Interviewer: How does a binder cover a broad hydrophobic surface while accommodating the glutamates around its edge? That is the problem at this site on integration host factor subunit alpha from Vibrio.

The target sequence is: MSKQKAVGKHELISAMKKETGALREECEQVFDAFIEEISTQTMIEGNAVLLSGFGTFAPRLKKARAGRNPKTGAPAIVAARDKLTFSASDVFRDELANKVNEIKGAH

The starting minibinder is: SNLDPITRYAIKVLIELIIITLAFMLAAKWDKASPKEKKRDKKIAKRALKLVNMLLKKIKKEIKENGPSKVSKRVLKDLKKAKKKLKKIIQ

Folding the sequences together gives this model.
């Protein structure tokens, strides 16, 4: 019996290694840096990050509250950006649909 | 791996975009980064450049063997831009 398994960080870095031929450590450093930069842009700076042809990472606004600035640790009013959302672009969704048709049509 | 072909395709696209987007984000912040951040980001940029060069080789081979597509043309263009941005960071 086969079962579907969620793709986690470990599997994604293994795929990066396979696609690039780089060392696992190098792939992990690049992945971690990407996540850190996305988090900073969306959760600290409040900006959306557009990945052209794929989708957009954006903070989801919630009620403002008292909190701390994660960079400095100082007390601050925190806008409700404690959730990160991803929206797939129409271009990417269309490309996936086309790929599905190619794979199923190749039977 | 045991992943289905659709999931494998989606992961391949995501890997390309992770690397390209990181390059653009590092370049966008470079002039404003502190000396400590520049040292860290330069190390990351060297790693990312290696991955970009390997992906460039792979996408060029795919285009030669299978012809260009809308997606492969866009990825090739973005990888070339990412390479230029990373090289400026590394010098």
């Amino acid at each position: 019996m086969s079962k579907q398994k969620a793709v986690g960080k470990h599997e994604l870095i293994s795929a990066m290694k396979k696609e690039t031929g780089a060392l696992r450590e190098e792939c992990e450093q690049v992945f971690d840096a990407f996540i850190e930069e996305i988090s900073t842009q969306t959760m600290i700076e409040g900006n959306a990050v557009l990945l052209s042809g794929f989708g957009t990472f954006a903070p989801r606004l919630k009620k403002a509250r008292a909190g701390r600035n994660p960079k400095t640790g100082a007390p601050a009013i925190v806008a409700a950006r404690d959730k990160l959302t991803f929206s797939a672009s129409d271009v990417f969704r269309d490309e996936l649909a086309n790929k599905v048709n190619e794979i199923k049509g190749a039977h | 791996s045991n992943l289905d072909p659709i999931t494998r395709y989606a992961i391949k696209v995501l890997i390309e975009l992770i690397i390209i987007t990181l390059a653009f984000m590092l370049a966008a912040k470079w002039d404003k980064a502190s000396p400590k951040e520049k040292k860290r980001d330069k190390k990351i940029a060297k790693r990312a450049l290696k991955l970009v060069n390997m992906l460039l080789k792979k996408i060029k081979k795919e285009i030669k063997e299978n012809g260009p597509s809308k997606v492969s043309k866009r990825v090739l263009k973005d990888l070339k831009k990412a390479k230029k941005k990373l090289k400026k960071i590394i010098q």

Designer: Its first helix lies along the hydrophobic surface, and its second offers both nonpolar and basic side chains. All structures and binding outcomes here are computed predictions, not measurements. Each step is compared with the incumbent, the best design so far.

Interviewer: What does Arg47→Tyr do in the binder's second helix?

Designer: Predicted binding is essentially unchanged. Arginine forms a salt bridge with target Glu26 and a hydrogen bond to Gln29. Tyrosine gives up both but rests against the same residues, which may compensate. The starting design remains the incumbent.

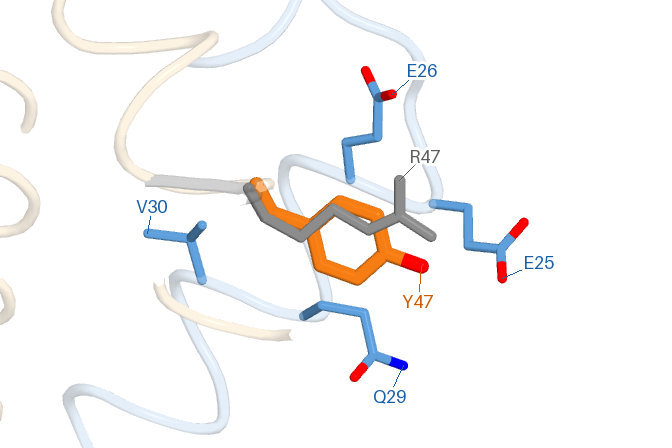
Arg47→Tyr, with the old side chain gray, the new one orange, and target Glu25, Glu26, Gln29 and Val30 blue. Here and below, any dashes link polar atoms that lie close in one sampled model; some don't hold up in repeat predictions, and the text doesn't count them.

Interviewer: And Val13→Arg, in the first helix?

Designer: Predicted affinity increases, and the substitution is carried forward. Valine touches target Phe54 and Phe92. Arginine leaves Phe54, keeps Phe92 and forms a salt bridge with Glu95. Its hydrocarbon stem and charged tip plausibly suit this border between aromatic and acidic surface. Elsewhere, binder Arg74 gains a hydrogen bond to target Ser52, while binder Pro5 and Leu14 lose touch with target Ile103 and Leu12, respectively.

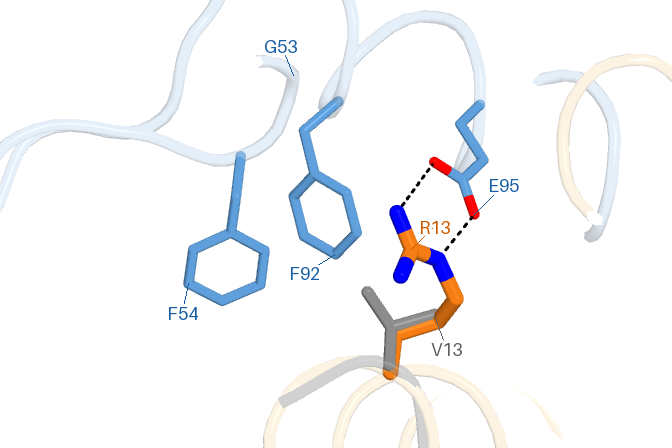
Val13→Arg with target Gly53, Phe54, Phe92 and Glu95.

Interviewer: How does Leu55→Ile fare in the second helix?

Designer: It scores level with the incumbent and is not kept. Leucine meets target Glu19 and Thr20, whereas isoleucine, branching nearer the backbone, reaches only Thr20. That contact with Glu19 appears dispensable.

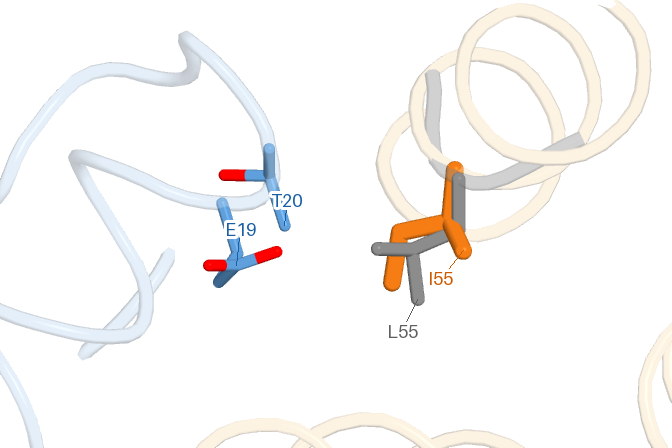
Leu55→Ile beside target Glu19 and Thr20.

Interviewer: What about adding a hydroxyl to the first helix with Ala10→Ser?

Designer: Predicted affinity holds steady, so alanine stays. It only grazes target Phe92 and Leu96, and serine only grazes Leu96. There is probably too little contact for the added polarity to matter.

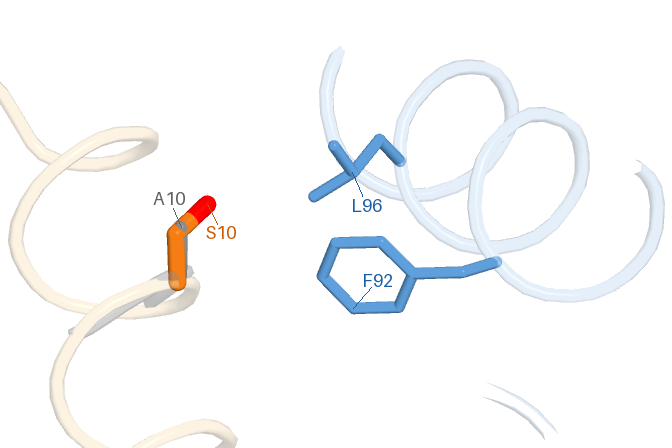
Ala10→Ser near target Phe92 and Leu96.

Interviewer: Next door, what happens with Tyr9→Val?

Designer: The result is a poorer predicted binder, and tyrosine is retained. Its ring lies against target Glu95, Leu96 and Lys99, and it hydrogen-bonds to Glu95. Valine keeps only Lys99, and binder Ile6 loses its own contact with that lysine. A short side chain seems unable to span this stretch of target helix.

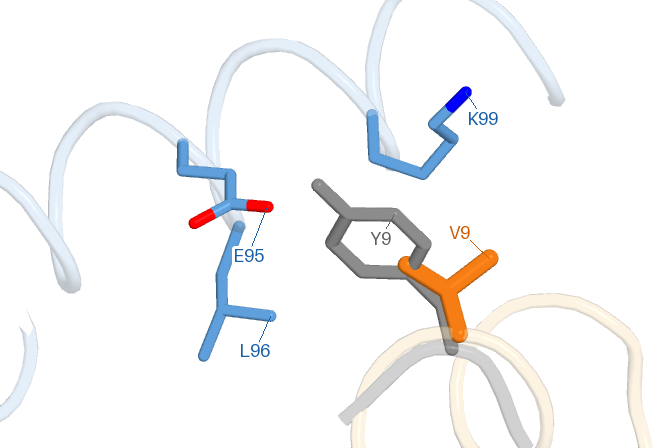
Tyr9→Val with target Glu95, Leu96 and Lys99.

Interviewer: And Ile44→Val, in the second helix?

Designer: The two score alike, and the incumbent stands. Either side chain reaches target Ala33, so the extra carbon looks unnecessary. The salt bridge from binder Arg47 to target Glu26 disappears, again without evident cost.

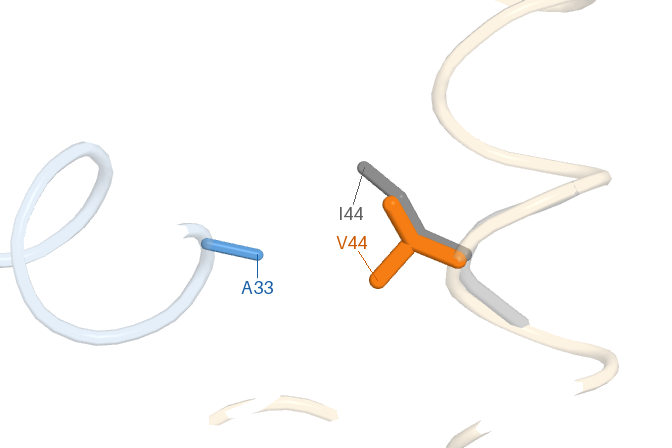
Ile44→Val opposite target Ala33.

Interviewer: Further along that helix, what does Met54→His do?

Designer: It leaves predicted binding much as it is. Histidine preserves methionine's contact with target Thr20 and adds a hydrogen bond to its backbone. That bond may merely repay the cost of taking polar groups out of water. Methionine stays.

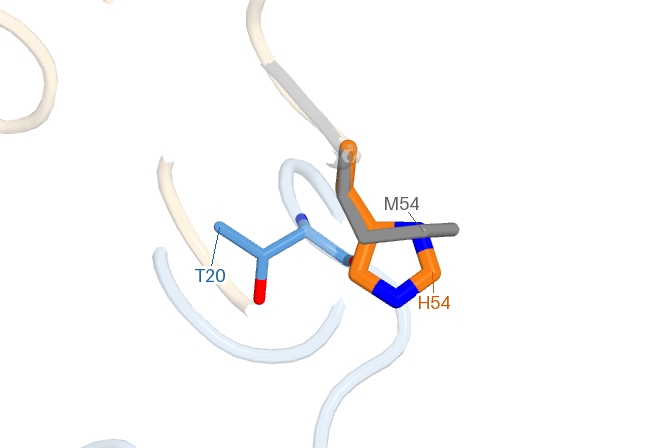
Met54→His beside target Thr20.

Interviewer: What comes of Thr7→Lys, early in the first helix?

Designer: The modelled interface is about as good as before, and the substitution is set aside. Threonine just brushes target Val7, while lysine forms a salt bridge with target Glu11. Ion pairs often gain little where water competes for them, which could apply here.

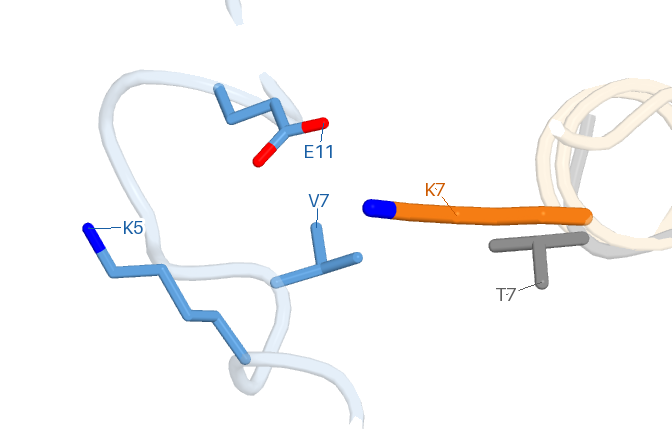
Thr7→Lys with target Lys5, Val7 and Glu11.

Interviewer: How about its neighbour, with Ile6→Pro?

Designer: Predicted affinity hardly moves, so isoleucine remains. It contacts target Lys99, Val100 and Ile103, and proline keeps Val100 and Ile103. Proline usually disrupts helices, but is probably tolerated here because the first turn needs no backbone hydrogen-bond donor.

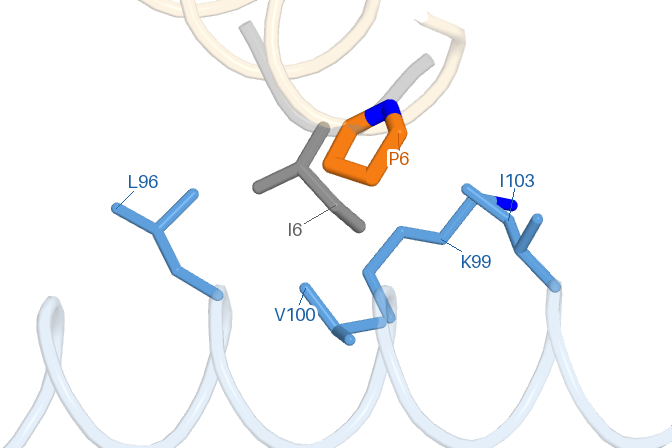
Ile6→Pro with target Leu96, Lys99, Val100 and Ile103.

Interviewer: And Ile6→Val at the same position?

Designer: This step also scores about even and is not adopted. Valine touches only target Val100. All three side chains share that contact, so reaching Lys99 and Ile103 from here seems to add little.

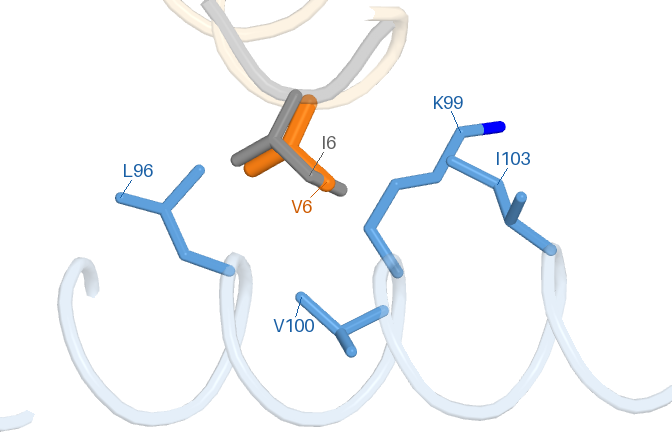
Ile6→Val with target Leu96, Lys99, Val100 and Ile103.

Interviewer: What does Ile18→Val do in the middle of the first helix?

Designer: Predicted binding is about the same, and the incumbent stays. Isoleucine sits against target Phe31 and Phe34, while valine reaches only Phe34. Even this central position tolerates trimming, perhaps because the side chain is still nonpolar and still meets a ring.

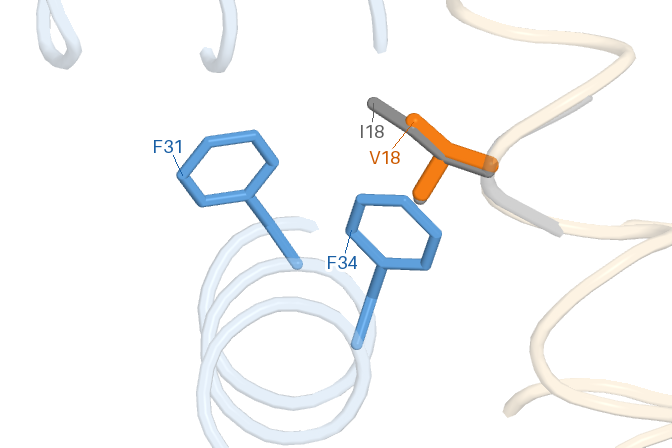
Ile18→Val near target Phe31 and Phe34.

Interviewer: Back in the second helix, what about Leu55→Gln?

Designer: It is neither a better nor a poorer predicted binder, so leucine is kept. Glutamine holds on to target Thr20 and replaces leucine's packing against Glu19 with a hydrogen bond. Together with the isoleucine result, this suggests a position open to polar and nonpolar side chains.

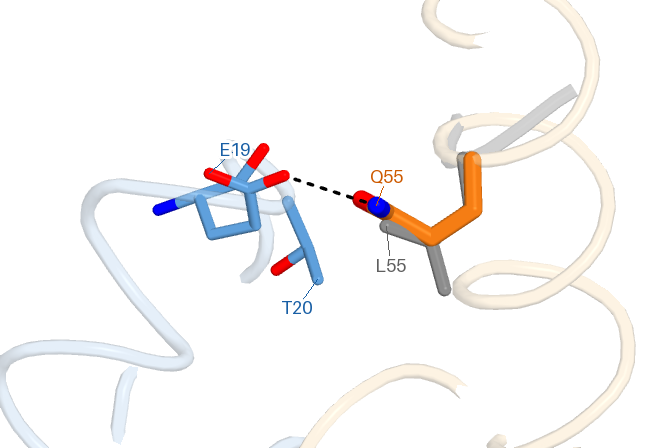
Leu55→Gln beside target Glu19 and Thr20.

Interviewer: How does Tyr9→Trp compare?

Designer: It roughly ties with the incumbent, which keeps its tyrosine. Tryptophan lacks the hydrogen bond to target Glu95, but still covers Glu95, Leu96 and Lys99 and adds Phe92. Binder Arg13 loses its salt bridge to that glutamate, and binder Arg74 leaves target Ser52 to form one instead. Set beside valine, this suggests that broad coverage matters more than the hydroxyl.

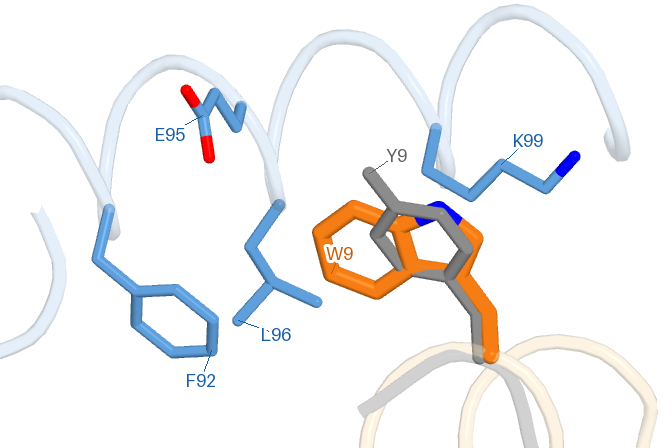
Tyr9→Trp with target Phe92, Glu95, Leu96 and Lys99.

Interviewer: What follows from Ala48→Trp, in the second helix?

Designer: The modelled interface deteriorates, and alanine stays. Alanine scarcely reaches target Val30, whereas tryptophan presses against Val30 and Ala33. However, binder Ile18, Ile19 and Met25 lose their respective contacts with target Phe31, Met16 and Phe34. The bulky ring may wedge the first helix away from the hydrophobic surface.

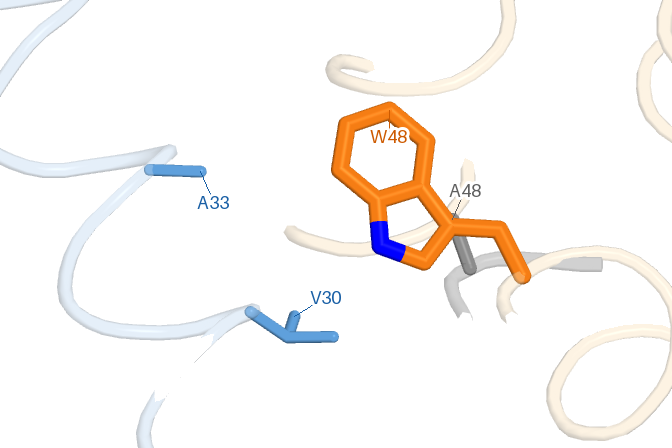
Ala48→Trp opposite target Val30 and Ala33.

Interviewer: And Leu14→Tyr, in the first helix?

Designer: Predicted affinity decreases, so the substitution is dropped. Tyrosine keeps leucine's contact with target Phe54 and adds Phe92. Binder Arg47 loses its salt bridge, but other steps tolerate that, so the contacts do not explain the result. Extra bulk or a buried hydroxyl might be responsible.

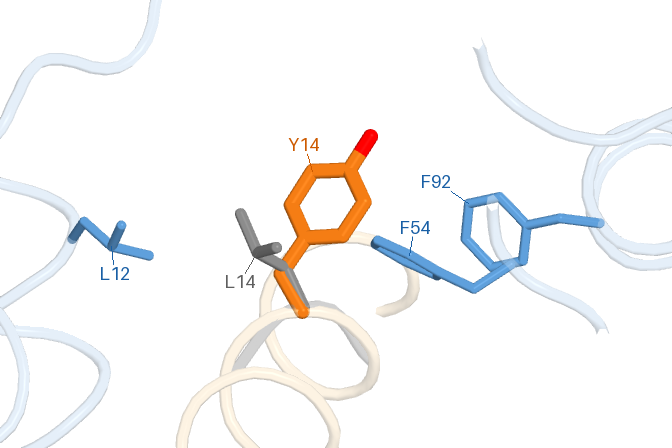
Leu14→Tyr with target Leu12, Phe54 and Phe92.

Interviewer: One turn along, what does Leu17→Met do?

Designer: It scores above the incumbent and takes its place. Leucine contacts target Phe54, while methionine touches both Phe54 and Leu51 on the target's strands. Its longer, flexible chain probably fits this nonpolar patch more fully without crowding it.

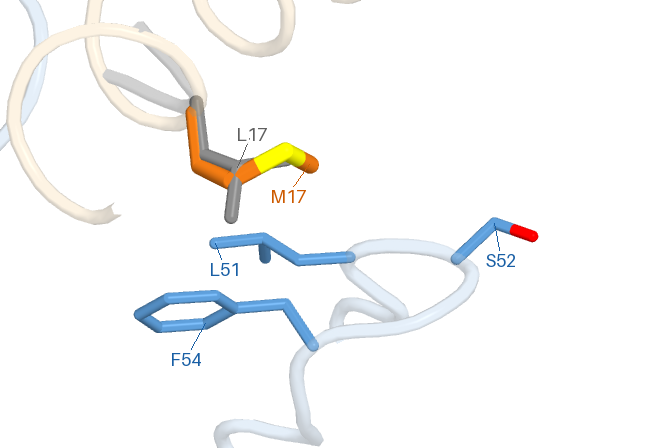
Leu17→Met with target Leu51, Ser52 and Phe54.

Interviewer: And Leu22→Phe, on the same helix?

Designer: Predicted binding shows no real change, and leucine stays. Phenylalanine keeps the contacts with target Val30 and Ala33 and adds Phe34. Binder Met25 and Ile44 also gain contacts, and binder Asp41 no longer sits near the like charge of target Glu37. The contacts leave unexplained why this brings no benefit.

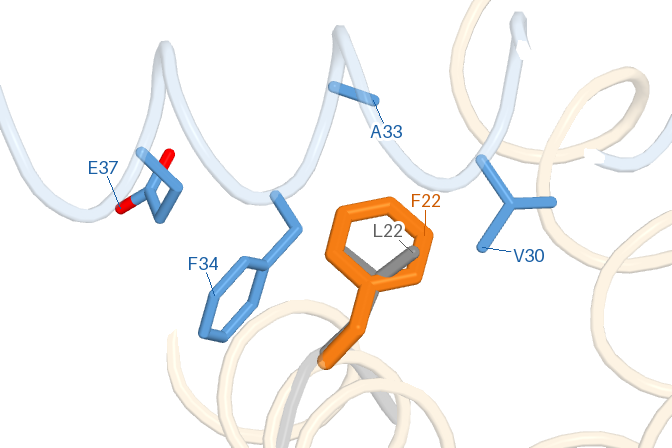
Leu22→Phe with target Val30, Ala33, Phe34 and Glu37.

Interviewer: Which design is best overall?

Designer: The one carrying Val13→Arg/Leu17→Met. It is a far better predicted binder than the start, and its interface is modelled with confidence.

Its sequence is: SNLDPITRYAIKRLIEMIIITLAFMLAAKWDKASPKEKKRDKKIAKRALKLVNMLLKKIKKEIKENGPSKVSKRVLKDLKKAKKKLKKIIQ

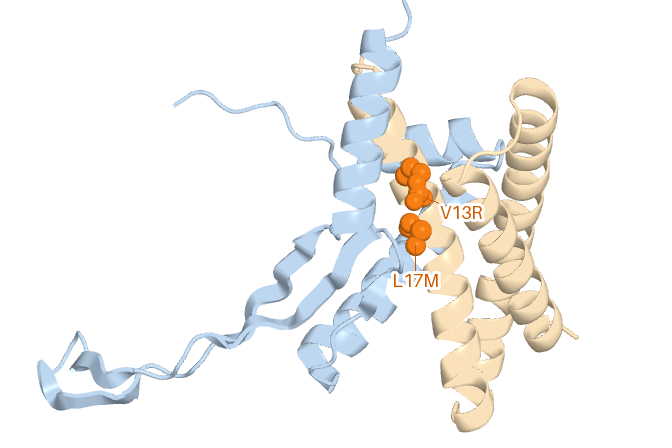
The whole final complex, with the target pale blue, the binder pale orange and the Val13→Arg/Leu17→Met side chains as orange spheres.

Interviewer: What does this target want from a binder?

Designer: The predictions favor a long nonpolar helical face with charge at its borders. Binder Leu14, Ile15, Met17, Ile18, Leu22 and Met25 cover the hydrophobic centre, and at position 17 a flexible chain reaching both target Leu51 and Phe54 is preferred. At the border, they favor arginine at binder position 13, spanning target Phe92 and Glu95, and a large aromatic, tyrosine or tryptophan, at binder position 9.

Binder Lys29, Lys50 and Lys58 pair with target Glu37, Glu26 and Glu19, though no step tests their worth. Binder positions 6, 7, 10, 18, 22, 44, 47, 54 and 55 tolerate the substitutions tried, and new polar bonds at 7, 54 and 55 bring no predicted gain. The changes to avoid in the binder are shrinking position 9 to valine, putting tyrosine at 14 and crowding position 48 with tryptophan. Added contact alone is a poor guide to predicted affinity, so judge each side chain together with what happens to the packing around it.